Interviewer: The starting design is a 70-residue minibinder against a DUF3108 domain-containing protein from Bacteroidota.

The target sequence is: MNYLLLALCLGSFTCCQAQLVPSRQAYETKWAKPETGAMTWYVLRDTAAFELGSVTSQVVDSKDQLTLITTVTLKGMKGTWVDSSICAKATLKPIRHVSYNGQRDMVLDFDRVVTGFYTDKRLGKTTRISDTTRAAYFDSNIYPLLIRWLPLKEGFTQKLAIYDYNPSAKTGVITASVNEVSSSTYTSRKAGTRAVWLVDVTDEISNGKSRYFIDKADRKLWKQTIEAGGRSMMMVAVE

The starting binder is: MSMKQFLEALEFNKDDFEDFKKEFREELKESGGNIKGLSAETKKRFEDFKEFFEGTDPDEKEELLELLNE

Folding the sequences together gives this model.
């Protein structure tokens, strides 16, 4: 038996990794600190970037829970667009996700059964949610934050089990995937050149592609690009 | 941010644009057709939609500009 054959067998075995679900080993807890941040949101067309709006985020740490609050402001939009996701701090097991904007409201309570409602404000129609799932999962709204807290290294891959509610498509447990992690740099106007992880992601919600520029020292998200629905977008941290 | 939120944002803004066009026409009528008489809020919102559609949808940008011609 030569070592080349043994190495190939080991490599093949690692390609069958199970999906990550909430657990005490799901993420590196040292990264999960209270934080606030803002990112400017652009759509890309040809060689130009056009500002669409902004996203602010806040991670709130309480006794046994983490809360992610995001606020989206789009150019021309009236009102507010706010998401709030609560999960267990120890495992990131989802507890509650609320999402409000001018077009619809959604509430998900994550227990033995996923319950809540979805109100389509244009139609004036409220749909009651009651979804019995067989598998553990993360809240789909949390997964971009979770990616920053994974044990990132060159060549790291991970599939994530996420729960998503979509009144027009597949609802339930689906997959988000970290497909590649590599090293690069990001030039910050205030902090100079930063070493970053480039993290390539797909999900079954959009079937699109995204790339995260995550600071190696403190896991700050400097930049995110998205290609979905025939469109290209980026978000850039506000300095 | 998820890729889903990006796609939802594009659809959400289209609904807001239809509402804005109605409000723009009403405010212009109340000012006697004088574009200079529009509120600062309406003027800012017009420029905000203009930049948004410049990047996303040139046909909708053209539709926005047609509001100036009545």
């Amino acid at each position: 038996m030569n070592y080349l054959l043994l190495a190939l067998c080991l490599g093949s075995f690692t390609c069958c990794q199970a999906q990550l679900v909430p657990s005490r080993q799901a993420y590196e807890t040292k990264w999960a600190k209270p934080e606030t941040g803002a990112m400017t949101w652009y759509v890309l067309r040809d060689t130009a970037a056009f500002e669409l709006g902004s996203v602010t985020s806040q991670v709130v740490d309480s006794k046994d829970q983490l809360t992610l609050i995001t606020t989206v402001t789009l150019k021309g939009m009236k009102g507010t667009w706010v998401d709030s996701s609560i999960c267990a701090k120890a495992t990131l097991k989802p507890i509650r996700h609320v999402s409000y904007n001018g077009q619809r409201d959604m509430v998900l309570d994550f227990d033995r059964v996923v319950t809540g409602f979805y109100t389509d404000k244009r139609l004036g129609k409220t749909t009651r949610i009651s979804d019995t799932t067989r598998a553990a999962y993360f809240d789909s709204n949390i997964y971009p934050l979770l990616i920053r807290w994974l044990p990132l290294k060159e060549g790291f891959t991970q599939k994530l089990a996420i729960y998503d509610y979509n009144p027009s498509a597949k609802t339930g447990v689906i997959t988000a995937s970290v497909n590649e992690v590599s090293s690069s740099t990001y030039t910050s106007r205030k902090a100079g050149t930063r070493a970053v992880w480039l993290v390539d992601v797909t999900d079954e919600i959009s079937n699109g592609k995204s790339r995260y520029f995550i600071d190696k020292a403190d896991r700050k998200l400097w930049k995110q690009t998205i290609e979905a629905g025939g469109r290209s977008m980026m978000m850039v941290a506000v300095e | 941010m998820s890729m889903k939120q990006f796609l939802e944002a594009l659809e959400f803004n289209k609904d807001d644009f239809e509402d804005f066009k109605k409000e723009f026409r009403e405010e212009l009528k109340e000012s006697g057709g004088n574009i200079k008489g529009l509120s600062a809020e309406t003027k800012k919102r017009f420029e905000d939609f203009k930049e948004f559609f410049e990047g996303t949808d040139p046909d909708e940008k053209e539709e926005l500009l047609e509001l100036l011609n009545e």

How does it sit?

Designer: All structures and binding outcomes here are computed, not measured. The binder's Met1 and first helix lie against a largely hydrophobic target surface that includes Trp41, Trp81 and Ile226, with salt bridges to the target's Asp164 and Arg122, among others. The second helix runs past the target's Lys75 to Lys78 loop and reaches its strand residues Arg45 and Phe50.

Interviewer: Each step alters the template, the best design so far. First comes binder Phe49 to Tyr, where the ring rests on target Gly76. Does that make a better predicted binder?

Designer: No, it's about the same, so the template stays. Tyrosine rests on the same glycine, suggesting that the added hydroxyl is tolerated but contributes little.

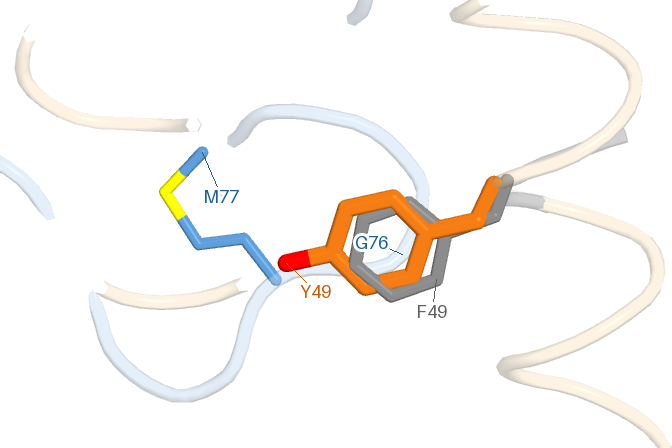
Binder Phe49 to Tyr beside target Gly76 and Met77, with the old side chain gray, the new one orange and target residues blue. The close-ups each come from a single predicted structure, whose polar contacts are dashed; the text counts only contacts that most of the models share.

Interviewer: Binder Gly55 grazes target Val43, Arg45 and Phe50, and binder Pro58 grazes that arginine. Do Gly55 to Ile and Pro58 to Glu together strengthen predicted binding?

Designer: No, it gets weaker, and neither is kept. Isoleucine meets target Val43 and Phe50, while glutamate finds no steady partner. Glycine and proline may both shape the turn between the second and third helices, but their effects can't be separated here.

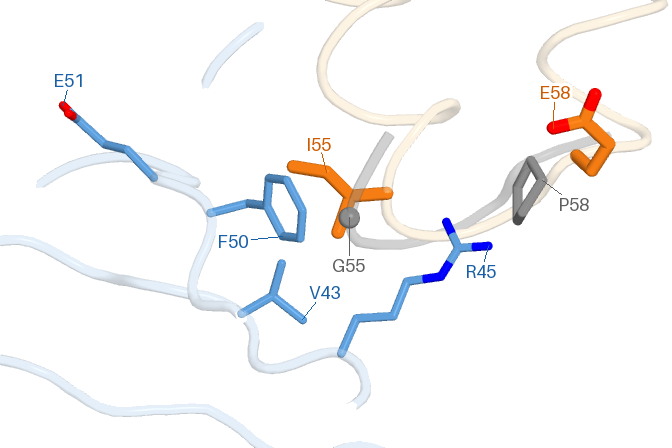
Binder Gly55 to Ile and Pro58 to Glu, with target Val43, Arg45 and Phe50.

Interviewer: Binder Thr56 touches target Val43 and makes a backbone hydrogen bond to target Arg231. Is Thr56 to Lys enhancing, neutral or detrimental for modelled affinity?

Designer: Strongly detrimental, so threonine stays. Lysine lies against target Arg45 instead, and binder Glu54 loses its backbone hydrogen bond to that residue. A long, positive side chain probably fits poorly between these arginines.

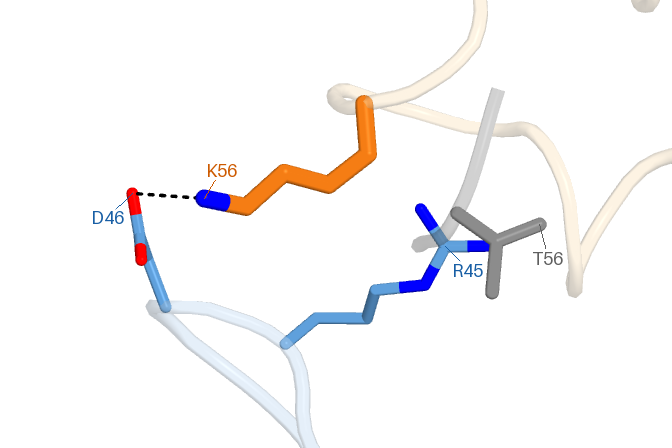
Binder Thr56 to Lys near target Arg45 and Asp46, with the old binder overlaid on the new pose.

Interviewer: Next are binder Arg45 to Glu and Phe49 to Glu. The arginine hydrogen-bonds to the backbone of target Gly76 and touches target Lys78, while the ring covers that glycine. What's the predicted effect?

Designer: Negative, and heavily so. Both are dropped. No reliable bound arrangement emerges, so I can only infer that the pair removes support for the target loop, despite charges that complement its lysines.

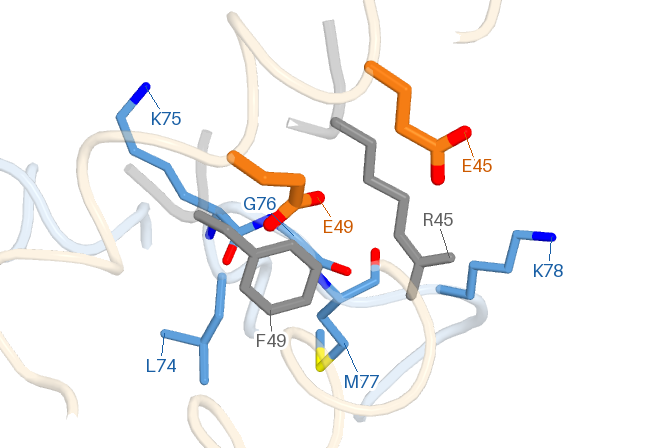
Binder Arg45 to Glu and Phe49 to Glu, overlaid on the earlier pose beside target Lys75, Gly76 and Lys78.

Interviewer: Binder Phe6 sits among target Trp41, Ile226, Arg231 and Met233. Up, down or flat: predicted binding after Phe6 to Leu?

Designer: Up, and this becomes the template. Leucine keeps target Trp41 and Ile226 and reaches Met235, while binder Met1 shifts onto target Thr70 and Val72. A smaller, nonaromatic side chain may let the helix settle better against the strands.

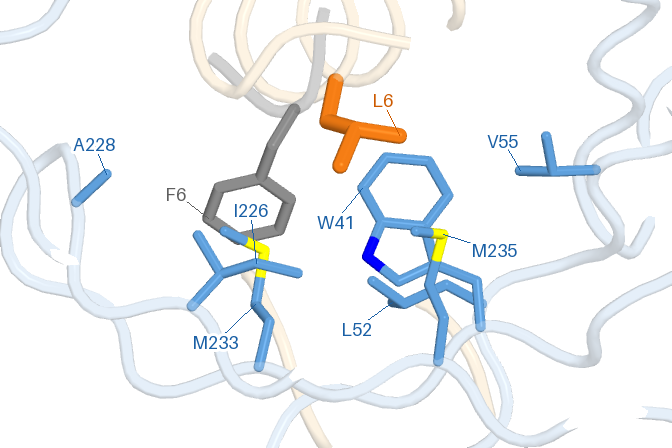
Binder Phe6 to Leu among target Trp41, Ile226, Met233 and Met235.

Interviewer: Binder Leu7 touches target Ala228 and Gly229. Would Leu7 to Val tighten or loosen the modelled grip?

Designer: Neither, likely, so leucine remains. Valine still reaches target Ala228, which suggests the extra length matters little.

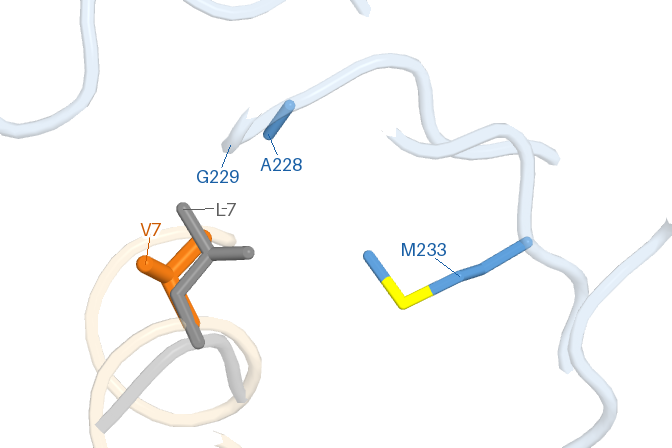
Binder Leu7 to Val beside target Ala228 and Gly229.

Interviewer: Binder Met3 nestles against target Thr202, Gly208, Lys209, Ser210 and Ile226. Does Met3 to Tyr make a better binder in the predictions?

Designer: No, a worse one, and methionine stays. Tyrosine hydrogen-bonds to target Asp203 and the backbones of Ser206 and Gly208, but leaves Thr202, Lys209 and Ser210. New hydrogen bonds must compete with water, and these probably don't repay the lost fit.

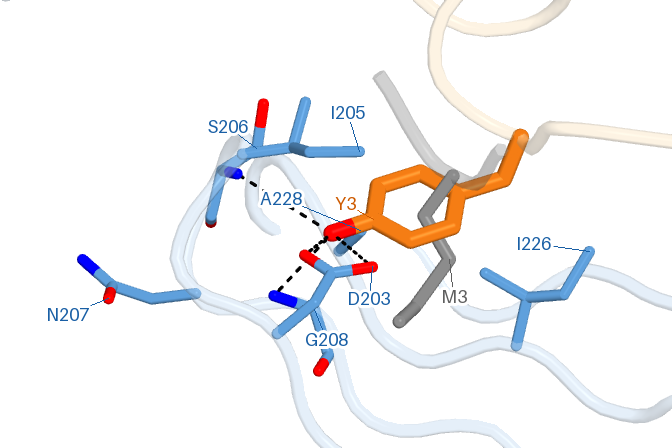
Binder Met3 to Tyr with target Asp203, Ser206, Gly208 and Ile226.

Interviewer: Binder Leu6 now contacts target Trp41, Ile226 and Met235. Does Leu6 to Met strengthen computed binding?

Designer: Yes, it does, and it enters the template. Methionine has the same partners, so contacts alone say little about why, although binder Met1 gains target Trp41. A flexible, unbranched chain may fit this hydrophobic patch better than either leucine or phenylalanine.

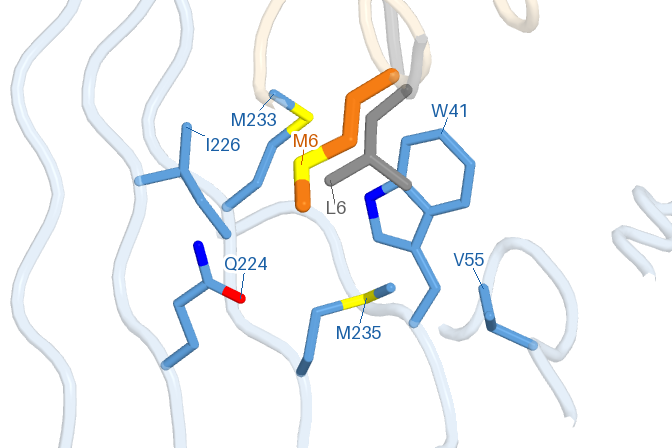
Binder Leu6 to Met among target Trp41, Ile226 and Met235.

Interviewer: Binder Phe12 lies against target Trp81, Asn101, Gln103 and Arg104, and binder Glu51 forms a salt bridge with target Lys75. How would you classify Phe12 to Leu with Glu51 to Phe for predicted affinity?

Designer: Detrimental, so both are discarded. Leucine gains target Met77 but loses Arg104 and a backbone hydrogen bond to Gln103. The new phenylalanine meets target Val43, Arg45 and Phe50, and the salt bridge is gone. Either replacement could be responsible.

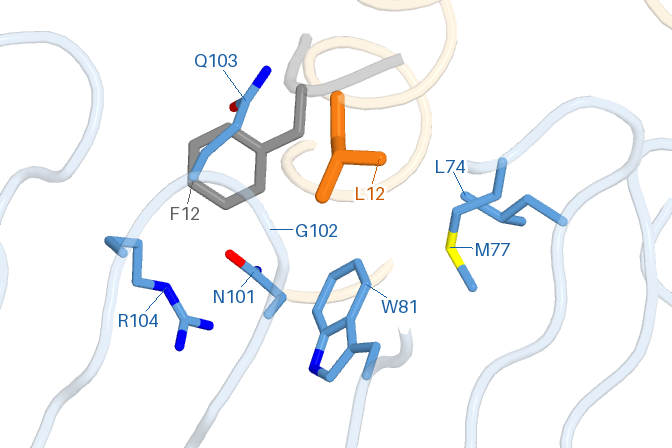
Binder Phe12 to Leu with target Met77, Trp81, Gln103 and Arg104.

Interviewer: In this template, binder Pro58 leans on target Arg45. What's the expected effect of Pro58 to Leu on binding?

Designer: Negative, by a wide margin, so proline stays. Leucine only brushes target Arg231, and distant binder Phe12 loses target Trp81 and Asn101. Proline's rigidity at the start of the third helix may help position the whole binder.

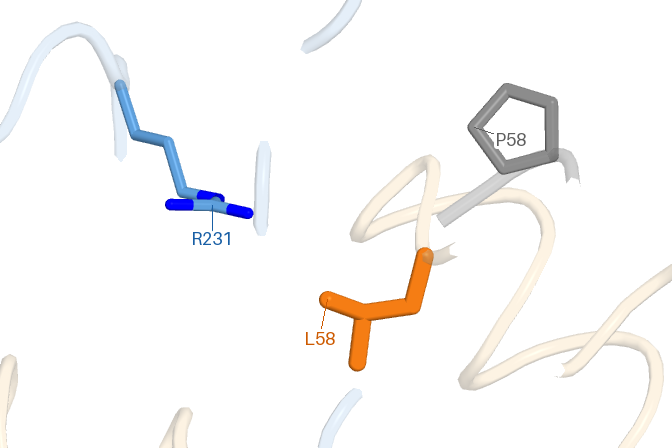
Binder Pro58 to Leu near target Arg231, with the old binder overlaid on the new pose.

Interviewer: Binder Leu10 touches target Trp41. Is modelled binding up, down or flat after Leu10 to Phe?

Designer: Down, and the template is unchanged. The ring keeps target Trp41 and adds Leu52, Arg231 and Met233, but binder Met3 slips off target Thr202, Gly208 and Lys209. Extra bulk here seems to disturb the fit further along the helix.

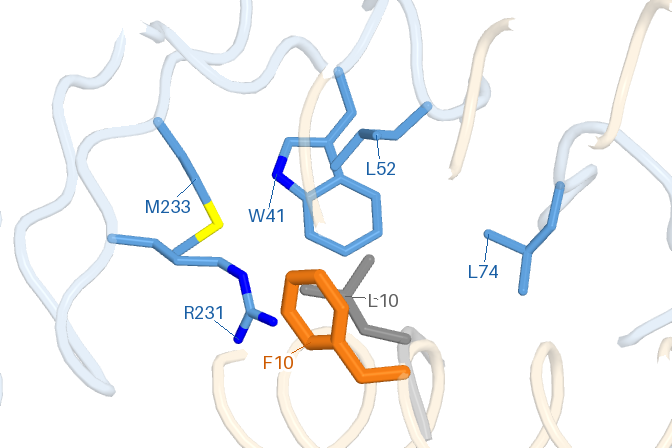
Binder Leu10 to Phe among target Trp41, Leu52, Arg231 and Met233.

Interviewer: Binder Arg45 hydrogen-bonds to the backbone of target Gly76, close to the like charge of target Lys78. Would Arg45 to Leu tighten or loosen the predicted grip?

Designer: Loosen it greatly, so arginine stays. Leucine touches the glycine, but its side chain can't donate a hydrogen bond, and binder Asn13 loses target Leu74 and Met77. That bond appears to outweigh any repulsion, consistent with the earlier step involving glutamate here.

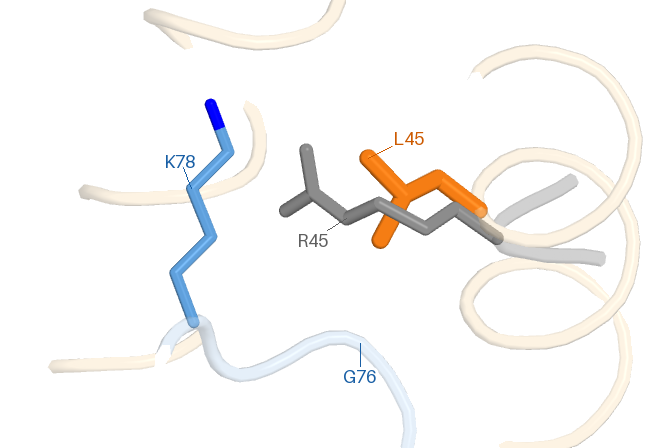
Binder Arg45 to Leu beside target Gly76 and Lys78.

Interviewer: Binder Glu54 touches target Phe50 and makes a backbone hydrogen bond to target Arg45. Is Glu54 to Asn predicted to make a better binder?

Designer: No, it's much the same, and isn't adopted. Asparagine loses the ring contact but keeps the hydrogen bond, so the backbone probably matters more than the side chain.

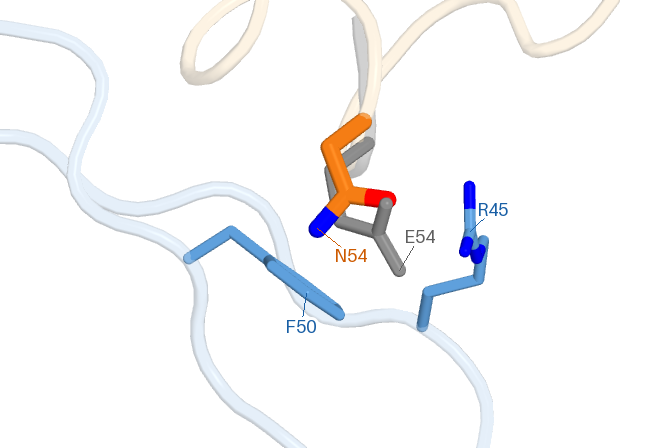
Binder Glu54 to Asn with target Arg45 and Phe50.

Interviewer: Now binder Phe49 to Gln with Gly55 to Asp. The ring rests on target Gly76, and binder Gly55 skims target Val43, Arg45 and Phe50. Does the pair strengthen expected binding?

Designer: No, it gets far weaker, and both are rejected. There is no trustworthy placement to read contacts from. Losing the ring, which tyrosine preserves, or constraining the turn could each contribute.

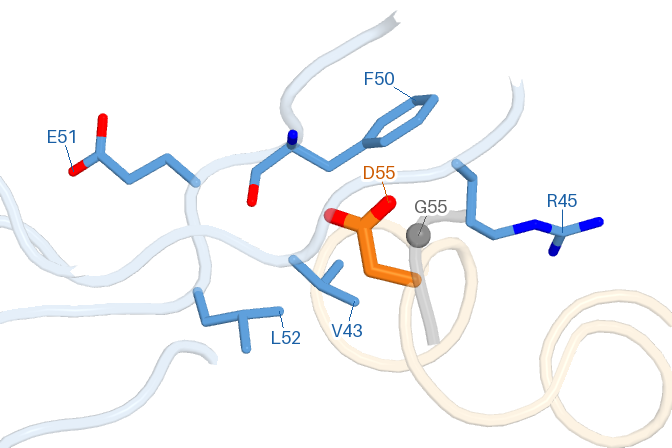
Binder Gly55 to Asp, overlaid on the earlier pose near target Val43, Arg45 and Phe50.

Interviewer: Binder Asp16 hydrogen-bonds to the backbone of target Lys78, and binder Phe52 presses against target Leu52 and Leu74. Is Asp16 to Leu with Phe52 to Asn enhancing, neutral or detrimental for computed affinity?

Designer: Severely detrimental, and neither carries forward. Leucine trades the hydrogen bond for contact with target Met77, while asparagine hardly reaches target Leu52 and Lys75. The cost may come from the lost bond, the lost hydrophobic cover, or both.

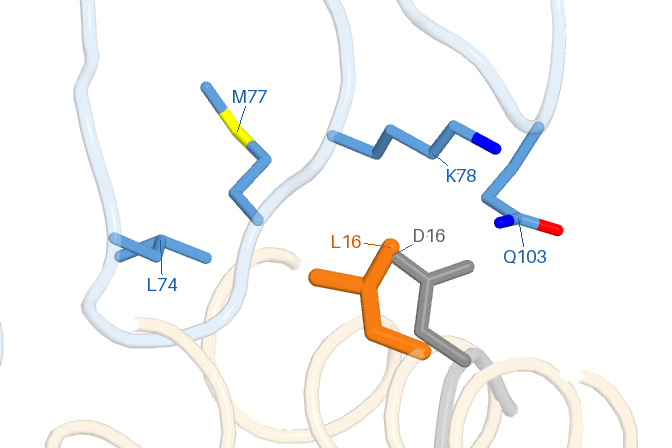
Binder Asp16 to Leu beside target Met77 and Lys78.

Interviewer: Binder Leu10 contacts target Trp41, and binder Asp48 lies against target Lys75. What's the predicted effect of Leu10 to Ile with Asp48 to Gly?

Designer: Positive, and both join the template. Isoleucine keeps target Trp41 and adds Arg231. Glycine only skims target Lys75 and Gly76, while binder Glu51 settles against that lysine. A new shape without added bulk, or more room beside the loop, could explain it, but neither replacement appears alone.

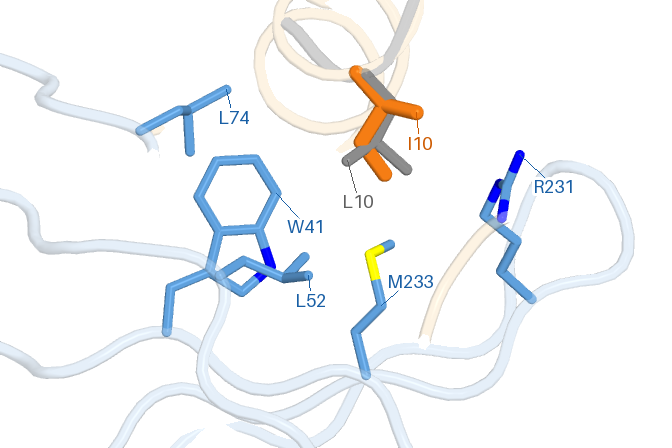
Binder Leu10 to Ile among target Trp41, Leu52 and Arg231.

Interviewer: Which design comes out best overall?

Designer: The one carrying binder Phe6 to Met, Leu10 to Ile and Asp48 to Gly. It is predicted to bind far better than the start, with a confidently modelled interface.

Its sequence is: MSMKQMLEAIEFNKDDFEDFKKEFREELKESGGNIKGLSAETKKRFEGFKEFFEGTDPDEKEELLELLNE

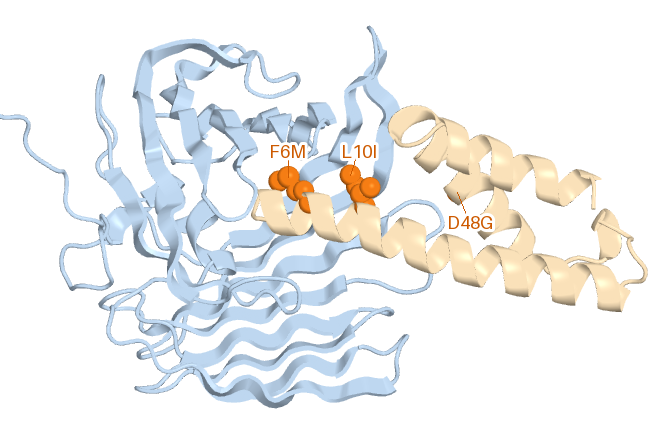
The final complex, with the target pale blue, the binder pale orange and side chains that differ from the start as orange spheres.

Interviewer: So what does this target want from a binder?

Designer: Along the first helix, the predictions favor medium-sized, nonaromatic hydrophobic side chains facing target Trp41 and Ile226: methionine at binder positions 3 and 6, and isoleucine or leucine at 10. The aromatic rings tried at those positions fare worse, even when they add contacts. Binder position 7 accepts leucine or valine.

At the target loop around Gly76, they favor a hydrogen-bond donor, binder Arg45, with phenylalanine or tyrosine at binder position 49. The best design also keeps its Phe12 and Phe52 for packing and its Asp16 and Glu51 for polar contacts, and carries Gly48, though the evidence for these comes only from paired replacements.

Near target Arg45 and Arg231, the predictions favor preserving binder Thr56, Pro58 and probably Gly55, while binder position 54 tolerates asparagine. They argue against putting long side chains into that turn, and against giving up a hydrogen bond to the target's backbone just to remove a like charge.